Nanobody design against an arthropod mitochondrial tyrosine--tRNA ligase

Target sequence: MSSEELEHIFKSASSASLMLNPGTSILKMAMDAGCFIDENDARRIITAGGFYVNLCRVNNPDLVLIPGAHVLPSGISVLRVGKKNYYLIKWMQ

Starting nanobody (numbered sequentially, without an antibody numbering scheme): QVQLVESGGGLVQAGGSLRLSCAASGSTDHLIMEGWYRQAPGKQRELVATILLERKLKYADSVKGRFTISRDNAKNTVYLQMNSLKPEDTAVYYCRHTILDPLEPEDYWGQGTQVTVSS

Co-folded model of the target and the binder:
């Protein structure tokens, strides 16, 4: 990934502020961040391997978020649906 | 907001080594990317090495195998270890952080440190 691609991706990504609650699933995070409108579509796409958290594919929509992996120590997550749809989460206390 | 202070530049003979440091002061909450760029006289600023999302490393082809980027979380400092230096590595080296603030990616740059490699 080139430097220009990184800058374009982050400038065009949707951003949301979310509270990190214990037990939050991959699916709930994806829905709250606006990655999907329909929950059934979200489950299907995540299960099929079209969803990425912090550049790593996650295909279990019911997986509970793992600190460090899905929520970076700096307090953000970067989500991707398919090839090009990026979403940024700012995690609030 | 964050302020970046580079150190470790200087004059070194070809084949030598330098380690650049970039100390960040202030909050680095919501860090997206950190890394090093350089600009030689008459050239555009170019990527040297970056850490994306605190885990994915990327290097310019021209420095791959010779330079290593790393970070010390306790010191809030990112390093660039430069080995087997060549005259073409001569440039001003800039530290960059990209932070989500408040909901927009914002770039922060250091003032730069000169690296000069003599033949």
């Amino acid at each position: 990934m080139s430097s220009e691609e990184l800058e374009h991706i982050f400038k065009s990504a949707s951003s949301a502020s979310l509270m990190l609650n214990p037990g939050t699933s991959i699916l709930k995070m994806a829905m709250d961040a606006g990655c999907f409108i329909d929950e059934n579509d979200a489950r299907r796409i995540i299960t099929a391997g079209g969803f990425y958290v912090n550049l790593c594919r996650v295909n279990n929509p019911d997986l509970v978020l793992i600190p460090g992996a899905h929520v970076l120590p700096s307090g953000i997550s970067v989500l991707r649906v398919g090839k090009k749809n990026y979403y940024l989460i700012k995690w609030m206390q | 907001q964050v302020q970046l202070v580079e150190s470790g530049g200087g004059l070194v003979q070809a084949g030598g080594s330098l380690r650049l440091s970039c100390a960040a002061s202030g909050s680095t909450d919501h860090l997206i990317m950190e890394g090093w760029y350089r600009q030689a006289p008459g050239k555009q600023r170019e990527l040297v090495a970056t850490i994306l999302l605190e885990r994915k490393l990327k290097y310019a082809d021209s420095v791959k195998g010779r330079f290593t980027i790393s970070r010390d979380n306790a010191k809030n400092t990112v390093y660039l270890q430069m080995n087997s230096l060549k005259p073409e590595d001569t440039a001003v080296y800039y530290c960059r952080h990209t932070i989500l603030d408040p909901l927009e990616p914002e770039d922060y740059w250091g003032q730069g440190t000169q690296v000069t490699v003599s033949s």

Nothing was tested at the bench, so all structures and effects on binding are computed predictions.

1. E54L, in the binder's CDR2, was predicted to bind more weakly than the starting design, which served as the template. E54 had only grazed the target loop of L72, P73 and S74. Leucine removed a charged, hydrogen-bonding group from beside that loop, but the candidate could not be placed reliably on the target, so the cause remained unclear. The mutation was dropped.

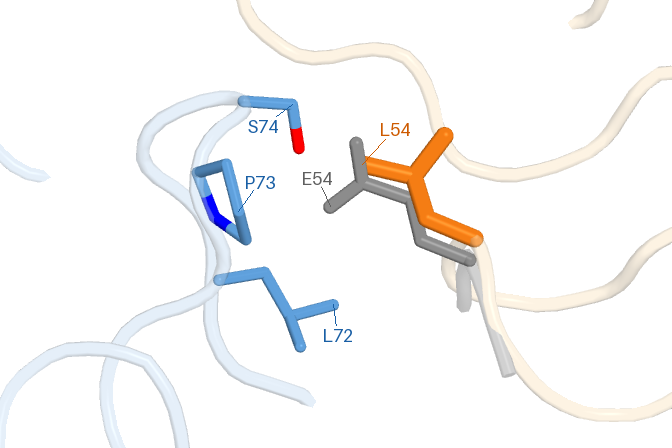
E54L beside target L72, P73 and S74, with the old side chain in gray, the new one in orange and target residues in blue. In every panel, a dashed line is a polar contact in that particular model; the discussion ignores those that don't recur across predictions.

2. H30S+R55I was predicted to be damaging. In CDR1, H30 had made a backbone-to-backbone hydrogen bond with target S74 and rested against G75, I76 and K90. In CDR2, R55 had hydrogen-bonded to the backbone of target G68, which an isoleucine side chain cannot do. The candidate gave no trustworthy complex, and the loss could not be assigned to either mutation. The template was unchanged.

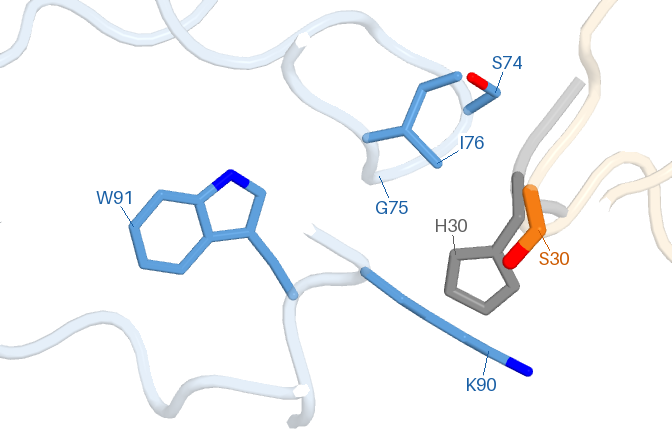
H30S near target S74, G75, I76 and K90.

3. E54G+K56S, both in CDR2, was predicted to weaken binding. E54 had lain at the edge of target L72, P73 and S74, and K56 had leaned on target L55. Both replacements shortened the side chain, and glycine also tends to loosen a loop. Lost contact surface was a plausible cause, although the binding mode was too uncertain to confirm it. Neither mutation was kept.

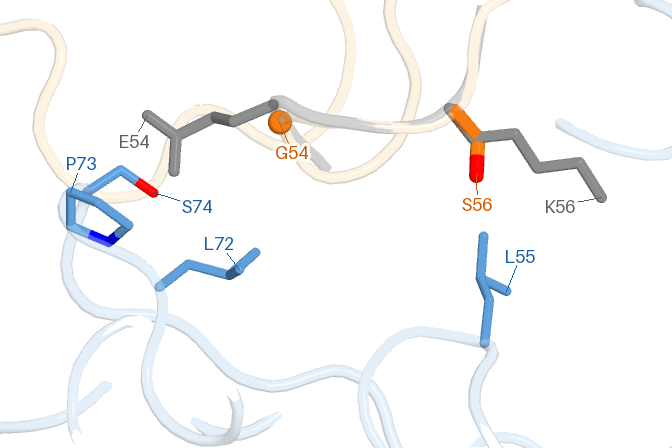
E54G+K56S laid onto the template's pose, with target L55, L72, P73 and S74.

4. For I32T+L100I, the prediction was weaker binding. I32 in CDR1 had touched target F10 and I76, while L100 in CDR3 had lain against target L88 and K90. Threonine put a hydroxyl at a position facing hydrophobic residues, and isoleucine moved the branch of residue 100 closer to the backbone. Either might have spoiled the fit, but no dependable pose emerged. The starting design remained the template.

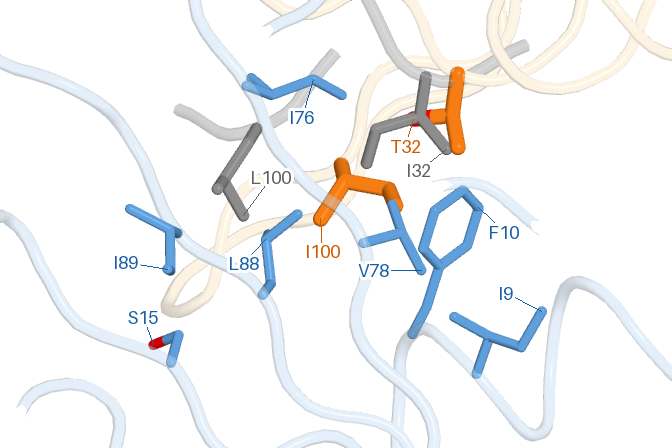
I32T+L100I among target F10, I76, V78 and L88.

5. H30S on its own was predicted to bind more tightly. Serine retained the backbone hydrogen bond with target S74 and gave up the histidine's contacts with G75, I76 and K90. Binder I32 also slipped away from target I76, and binder L100 from target K90, so the contacts did not account for the gain. The ring was evidently dispensable, and the result of candidate 2 now pointed to R55I, alone or in combination, in that background. This candidate became the template.

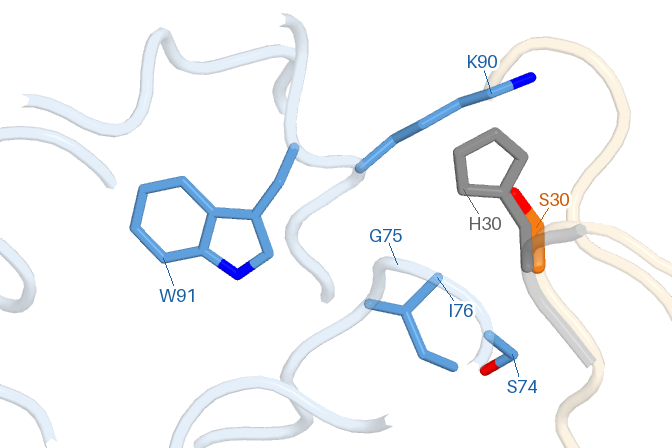
H30S with target S74, G75, I76 and K90.

6. D29S+I32L, both in CDR1, was predicted to be advantageous. Residue 29 only brushed target S74 before and after. I32 had been left with a marginal touch on target I76, whereas L32 settled against both F10 and I76, and binder E54 gained contact with target S74. Leucine branches farther from the backbone and may have reached this hydrophobic patch more easily, though removal of the charge at 29 could also have contributed. Both mutations were carried forward.

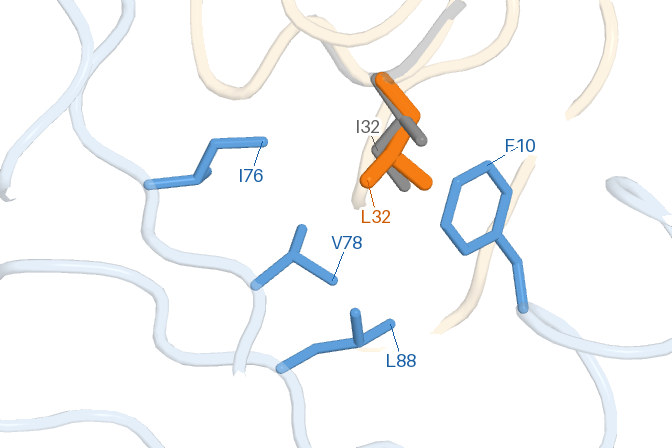
I32L facing target F10, I76, V78 and L88.

7. L31I+L52I+L53I was predicted to tighten binding. In CDR1, I31 preserved the hydrogen bond from its backbone to target S74 and added packing against that residue. In CDR2, I52 held on to target L6 but lost F10 and L55, while I53 added F10 to its existing contacts with target N54, L55, L72 and V78. Binder M33 also reached F10, and L32 lost target I76. Since these swaps changed shape while preserving size and hydrophobicity, a better collective fit around F10 and S74 was a reasonable inference. All three entered the template.

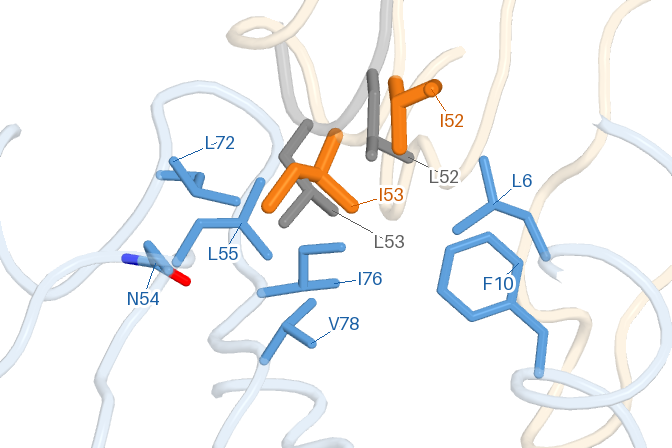
L52I and L53I with target L6, F10, N54, L55, L72 and V78.

8. I31Y+L100F was predicted to bind far more weakly. Y31 lost the hydrogen bond and packing with target S74 and merely skimmed S74 and I76. F100 spread from target L88 onto S15, I76 and K90. Binder S30 exchanged its backbone-to-backbone bond with S74 for a different hydrogen bond, while binder I53 left target V78 and binder E54 left target P73. A new hydrogen bond from binder Y37 to target E7 and a salt bridge from binder D107 to target K11 did not compensate. One or both aromatic rings may have pushed the loops out of position, and the pair was discarded.

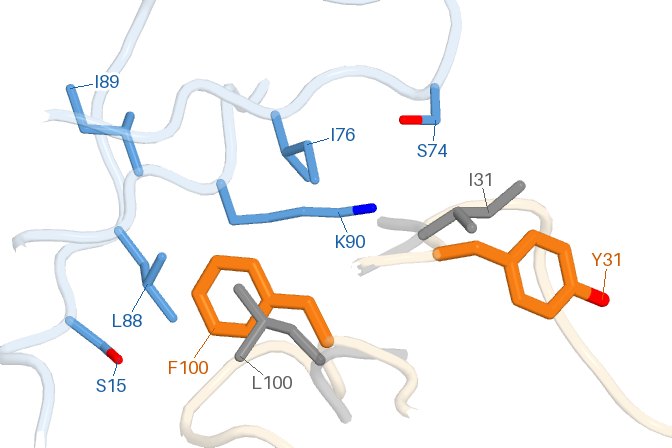
I31Y+L100F near target S15, S74, I76, L88 and K90.

9. Tighter binding was predicted for R55I+T98L. Binder I55 gave up the arginine's hydrogen bonds to the backbone of target N54, G68 and A69 but stayed against N54 and L72. In CDR3, T98 had lacked a steady partner, whereas L98 lay against target K11, whose long aliphatic stem can accommodate a leucine. Binder S30 gained target K90 and binder M33 gained target S3 and E7, while binder P105 lost target F10. Given candidate 2, either T98L carried the gain or the altered template now suited isoleucine at 55. Both mutations were retained.

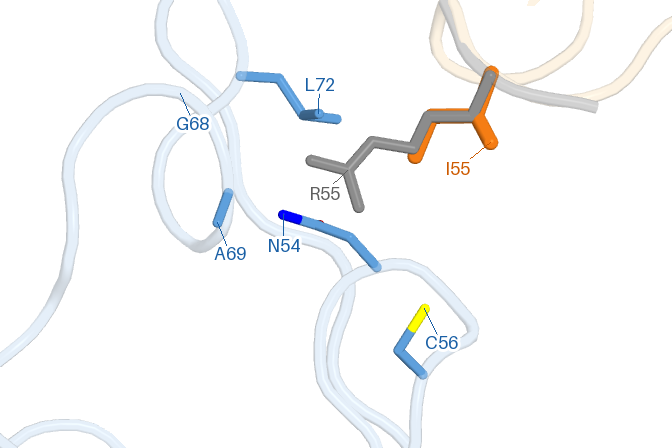
R55I beside target N54, G68, A69 and L72.

10. E54G, this time alone, was predicted to be damaging. By now E54 packed against target P73 and S74 and hydrogen-bonded to both the backbone and the side chain of S74. Glycine made no lasting contact. The effect spread to CDR1, where I31 lost its hydrogen bond and packing with target S74, and S30 lost target K90. The glutamate thus seemed to help hold the target loop against both CDRs, and it stayed in the template.

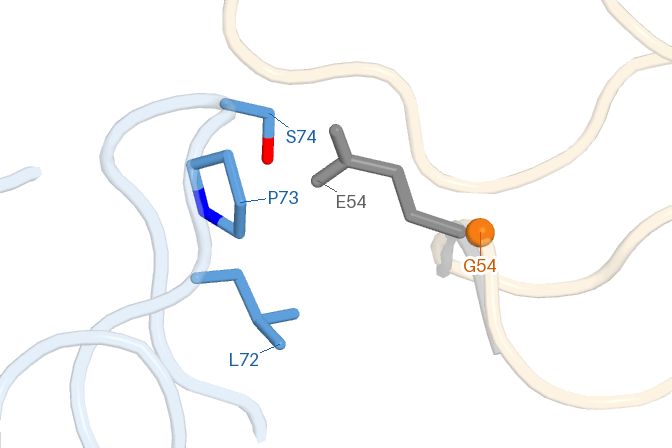
E54G next to target L72, P73 and S74.

11. S29T was predicted to be tolerated, with binding essentially unchanged. Serine in this CDR1 position had just reached target S74, and threonine made similarly faint contact with S74 and K90. At the rim of the interface, an extra methyl group probably had little to press against. The template kept S29.

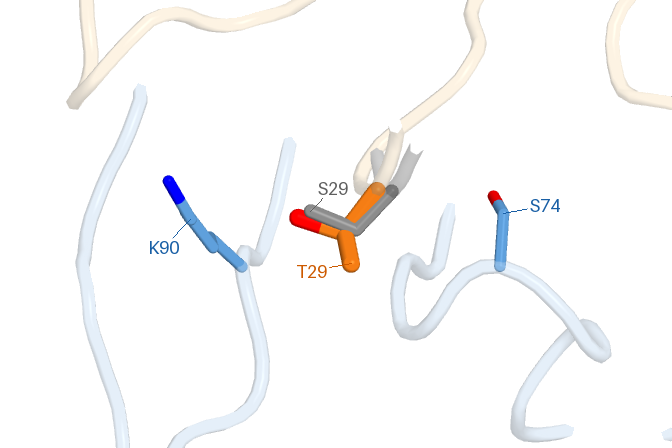
S29T near target S74 and K90.

12. E54L, applied to the current template, was predicted to bind more weakly. Leucine still touched target S74 but lost P73 and both kinds of hydrogen bond to S74. As with glycine, binder I31 came away from target S74 and binder S30 from target K90. That a sizeable hydrophobic residue produced the same losses as glycine suggested that the position needed the glutamate's polar end, and that bulk alone was insufficient. E54 was left in place.

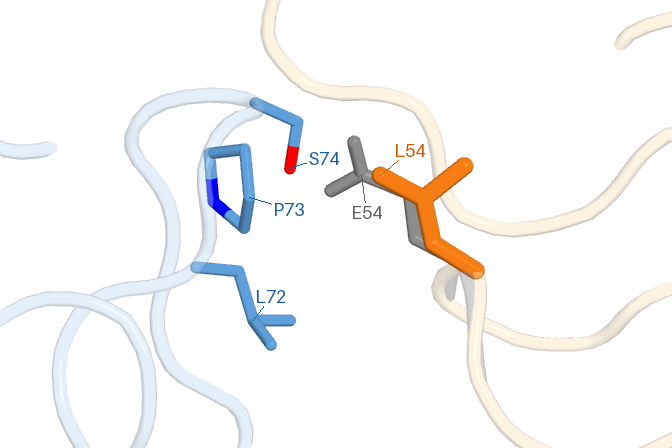
E54L against target L72, P73 and S74.

13. I53L+K58I, both in CDR2, was predicted to be neutral. L53 kept target F10, L55, L72 and V78 but lost N54. I58 stayed against target S3 without the lysine's hydrogen bond to the backbone of target M1. Elsewhere, binder L32 regained target I76 and binder I55 lost target L72. The two mutations could have been individually silent or could have offset each other. The template did not change.

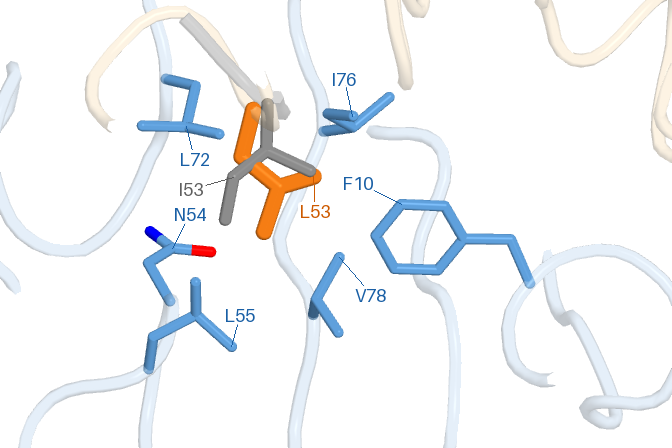
I53L among target F10, N54, L55, L72 and V78.

14. K58I by itself was predicted to be advantageous. Isoleucine again lay against target S3, at the start of the N-terminal helix, and again lacked the hydrogen bond to target M1. No new contact explained the gain, although a bond between a flexible lysine and a chain terminus may have been worth little. Comparison with candidate 13 implied that I53L had cancelled this benefit, favoring isoleucine at 53. K58I was adopted.

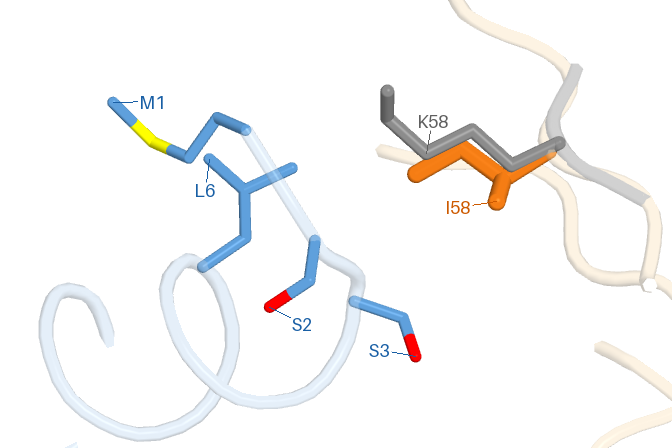
K58I beside target M1, S2, S3 and L6.

15. D101E, in CDR3, was predicted to leave binding about the same. D101 had no consistent target contact, and the longer glutamate only approached target K90, without forming a salt bridge. Meanwhile binder S30 and L103 lost their packing on K90, and P102 lost its backbone hydrogen bond to it. Those losses came with no evident penalty, which suggested some latitude around this lysine. D101 remained in the template.

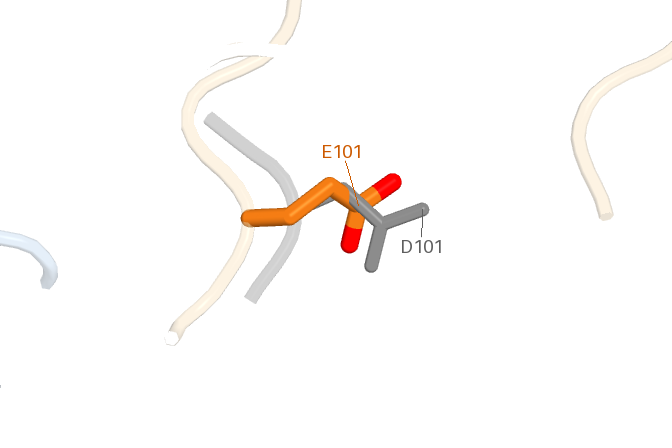
D101E, with no target residue close enough to be drawn.

16. L32S+P102G was predicted to be severely damaging. L32 in CDR1 had rested on target F10 and L88, and the backbone of P102 in CDR3 had hydrogen-bonded to target K90. Serine removed hydrophobic bulk, while glycine removed the proline's restraint on the loop. No reliable complex was obtained, and the two effects could not be separated. The result was consistent with candidate 4, which had also placed a polar residue at 32. Neither mutation was taken forward.

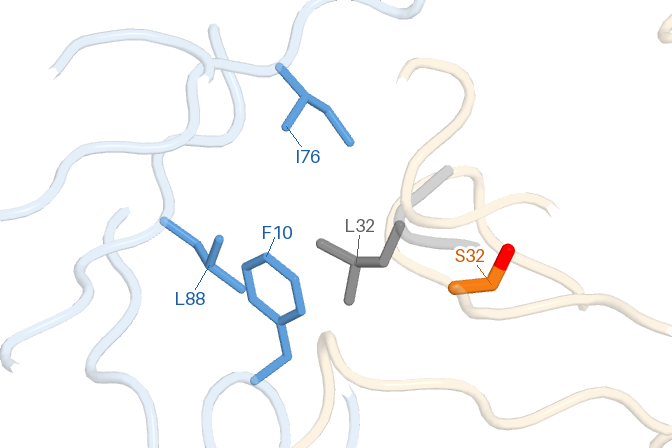
L32S facing target F10, I76 and L88.

17. K56L+I99L was predicted to bind more tightly. In CDR2, L56 lay against target L55 as the lysine had, now pairing one hydrophobic side chain with another. Residue 99 in CDR3 had no steady target contact as either isoleucine or leucine. A better chemical match at 56 was the simpler explanation, but an indirect effect of L99 on the shape of CDR3 could not be excluded. Both mutations were kept.

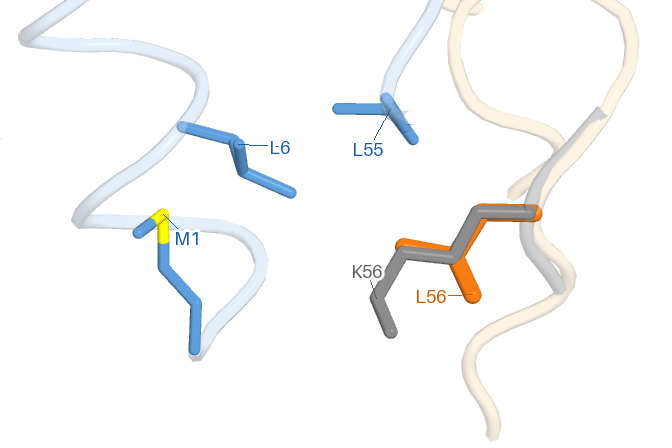
K56L with target M1, L6 and L55.

Candidate 17 was the best design overall. It carried D29S+H30S+L31I+I32L+L52I+L53I+R55I+K56L+K58I+T98L+I99L and was predicted to bind much more tightly than the starting nanobody, with a confidently modelled interface.

Final sequence: QVQLVESGGGLVQAGGSLRLSCAASGSTSSILMEGWYRQAPGKQRELVATIIIEILLIYADSVKGRFTISRDNAKNTVYLQMNSLKPEDTAVYYCRHLLLDPLEPEDYWGQGTQVTVSS

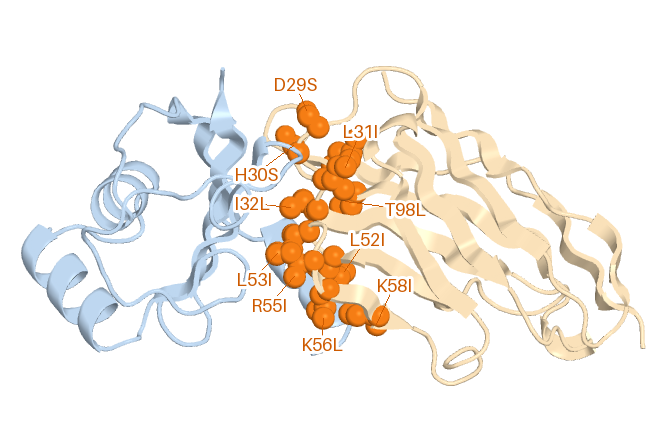
The final complex, with the target in pale blue, the binder in pale orange and side chains that differ from the start as orange spheres.

Against this target, the predictions favored aliphatic side chains over a hydrophobic surface, with polar contacts at its edges. Binder L32, M33, I52, I53 and L98 gathered around target F10. I53 also reached target L55, L72 and V78, binder I55 and L56 extended the cover over target L72 and L55, and I58 met target S3. Binder L32 and L100 shared target L88. Branching appeared to matter, with isoleucine preferred at 53, although most of these residues were introduced together with other mutations.

The clearest polar preference was for glutamate at binder position 54, which engaged target S74 alongside the backbones of S30 and I31. A small side chain was favored over histidine at 30. CDR3 used its backbone to hydrogen-bond with target S15 and K90, while binder R96 and D107 formed salt bridges with target E7 and K11, respectively; those two binder residues were never varied. Positions 29 and 101 tolerated conservative changes.

The predictions argued most directly against glycine or leucine at 54. On the evidence of paired mutations, they also disfavored small polar residues at 32, aromatic rings at 31 and 100 together, serine at 56 and glycine at 102.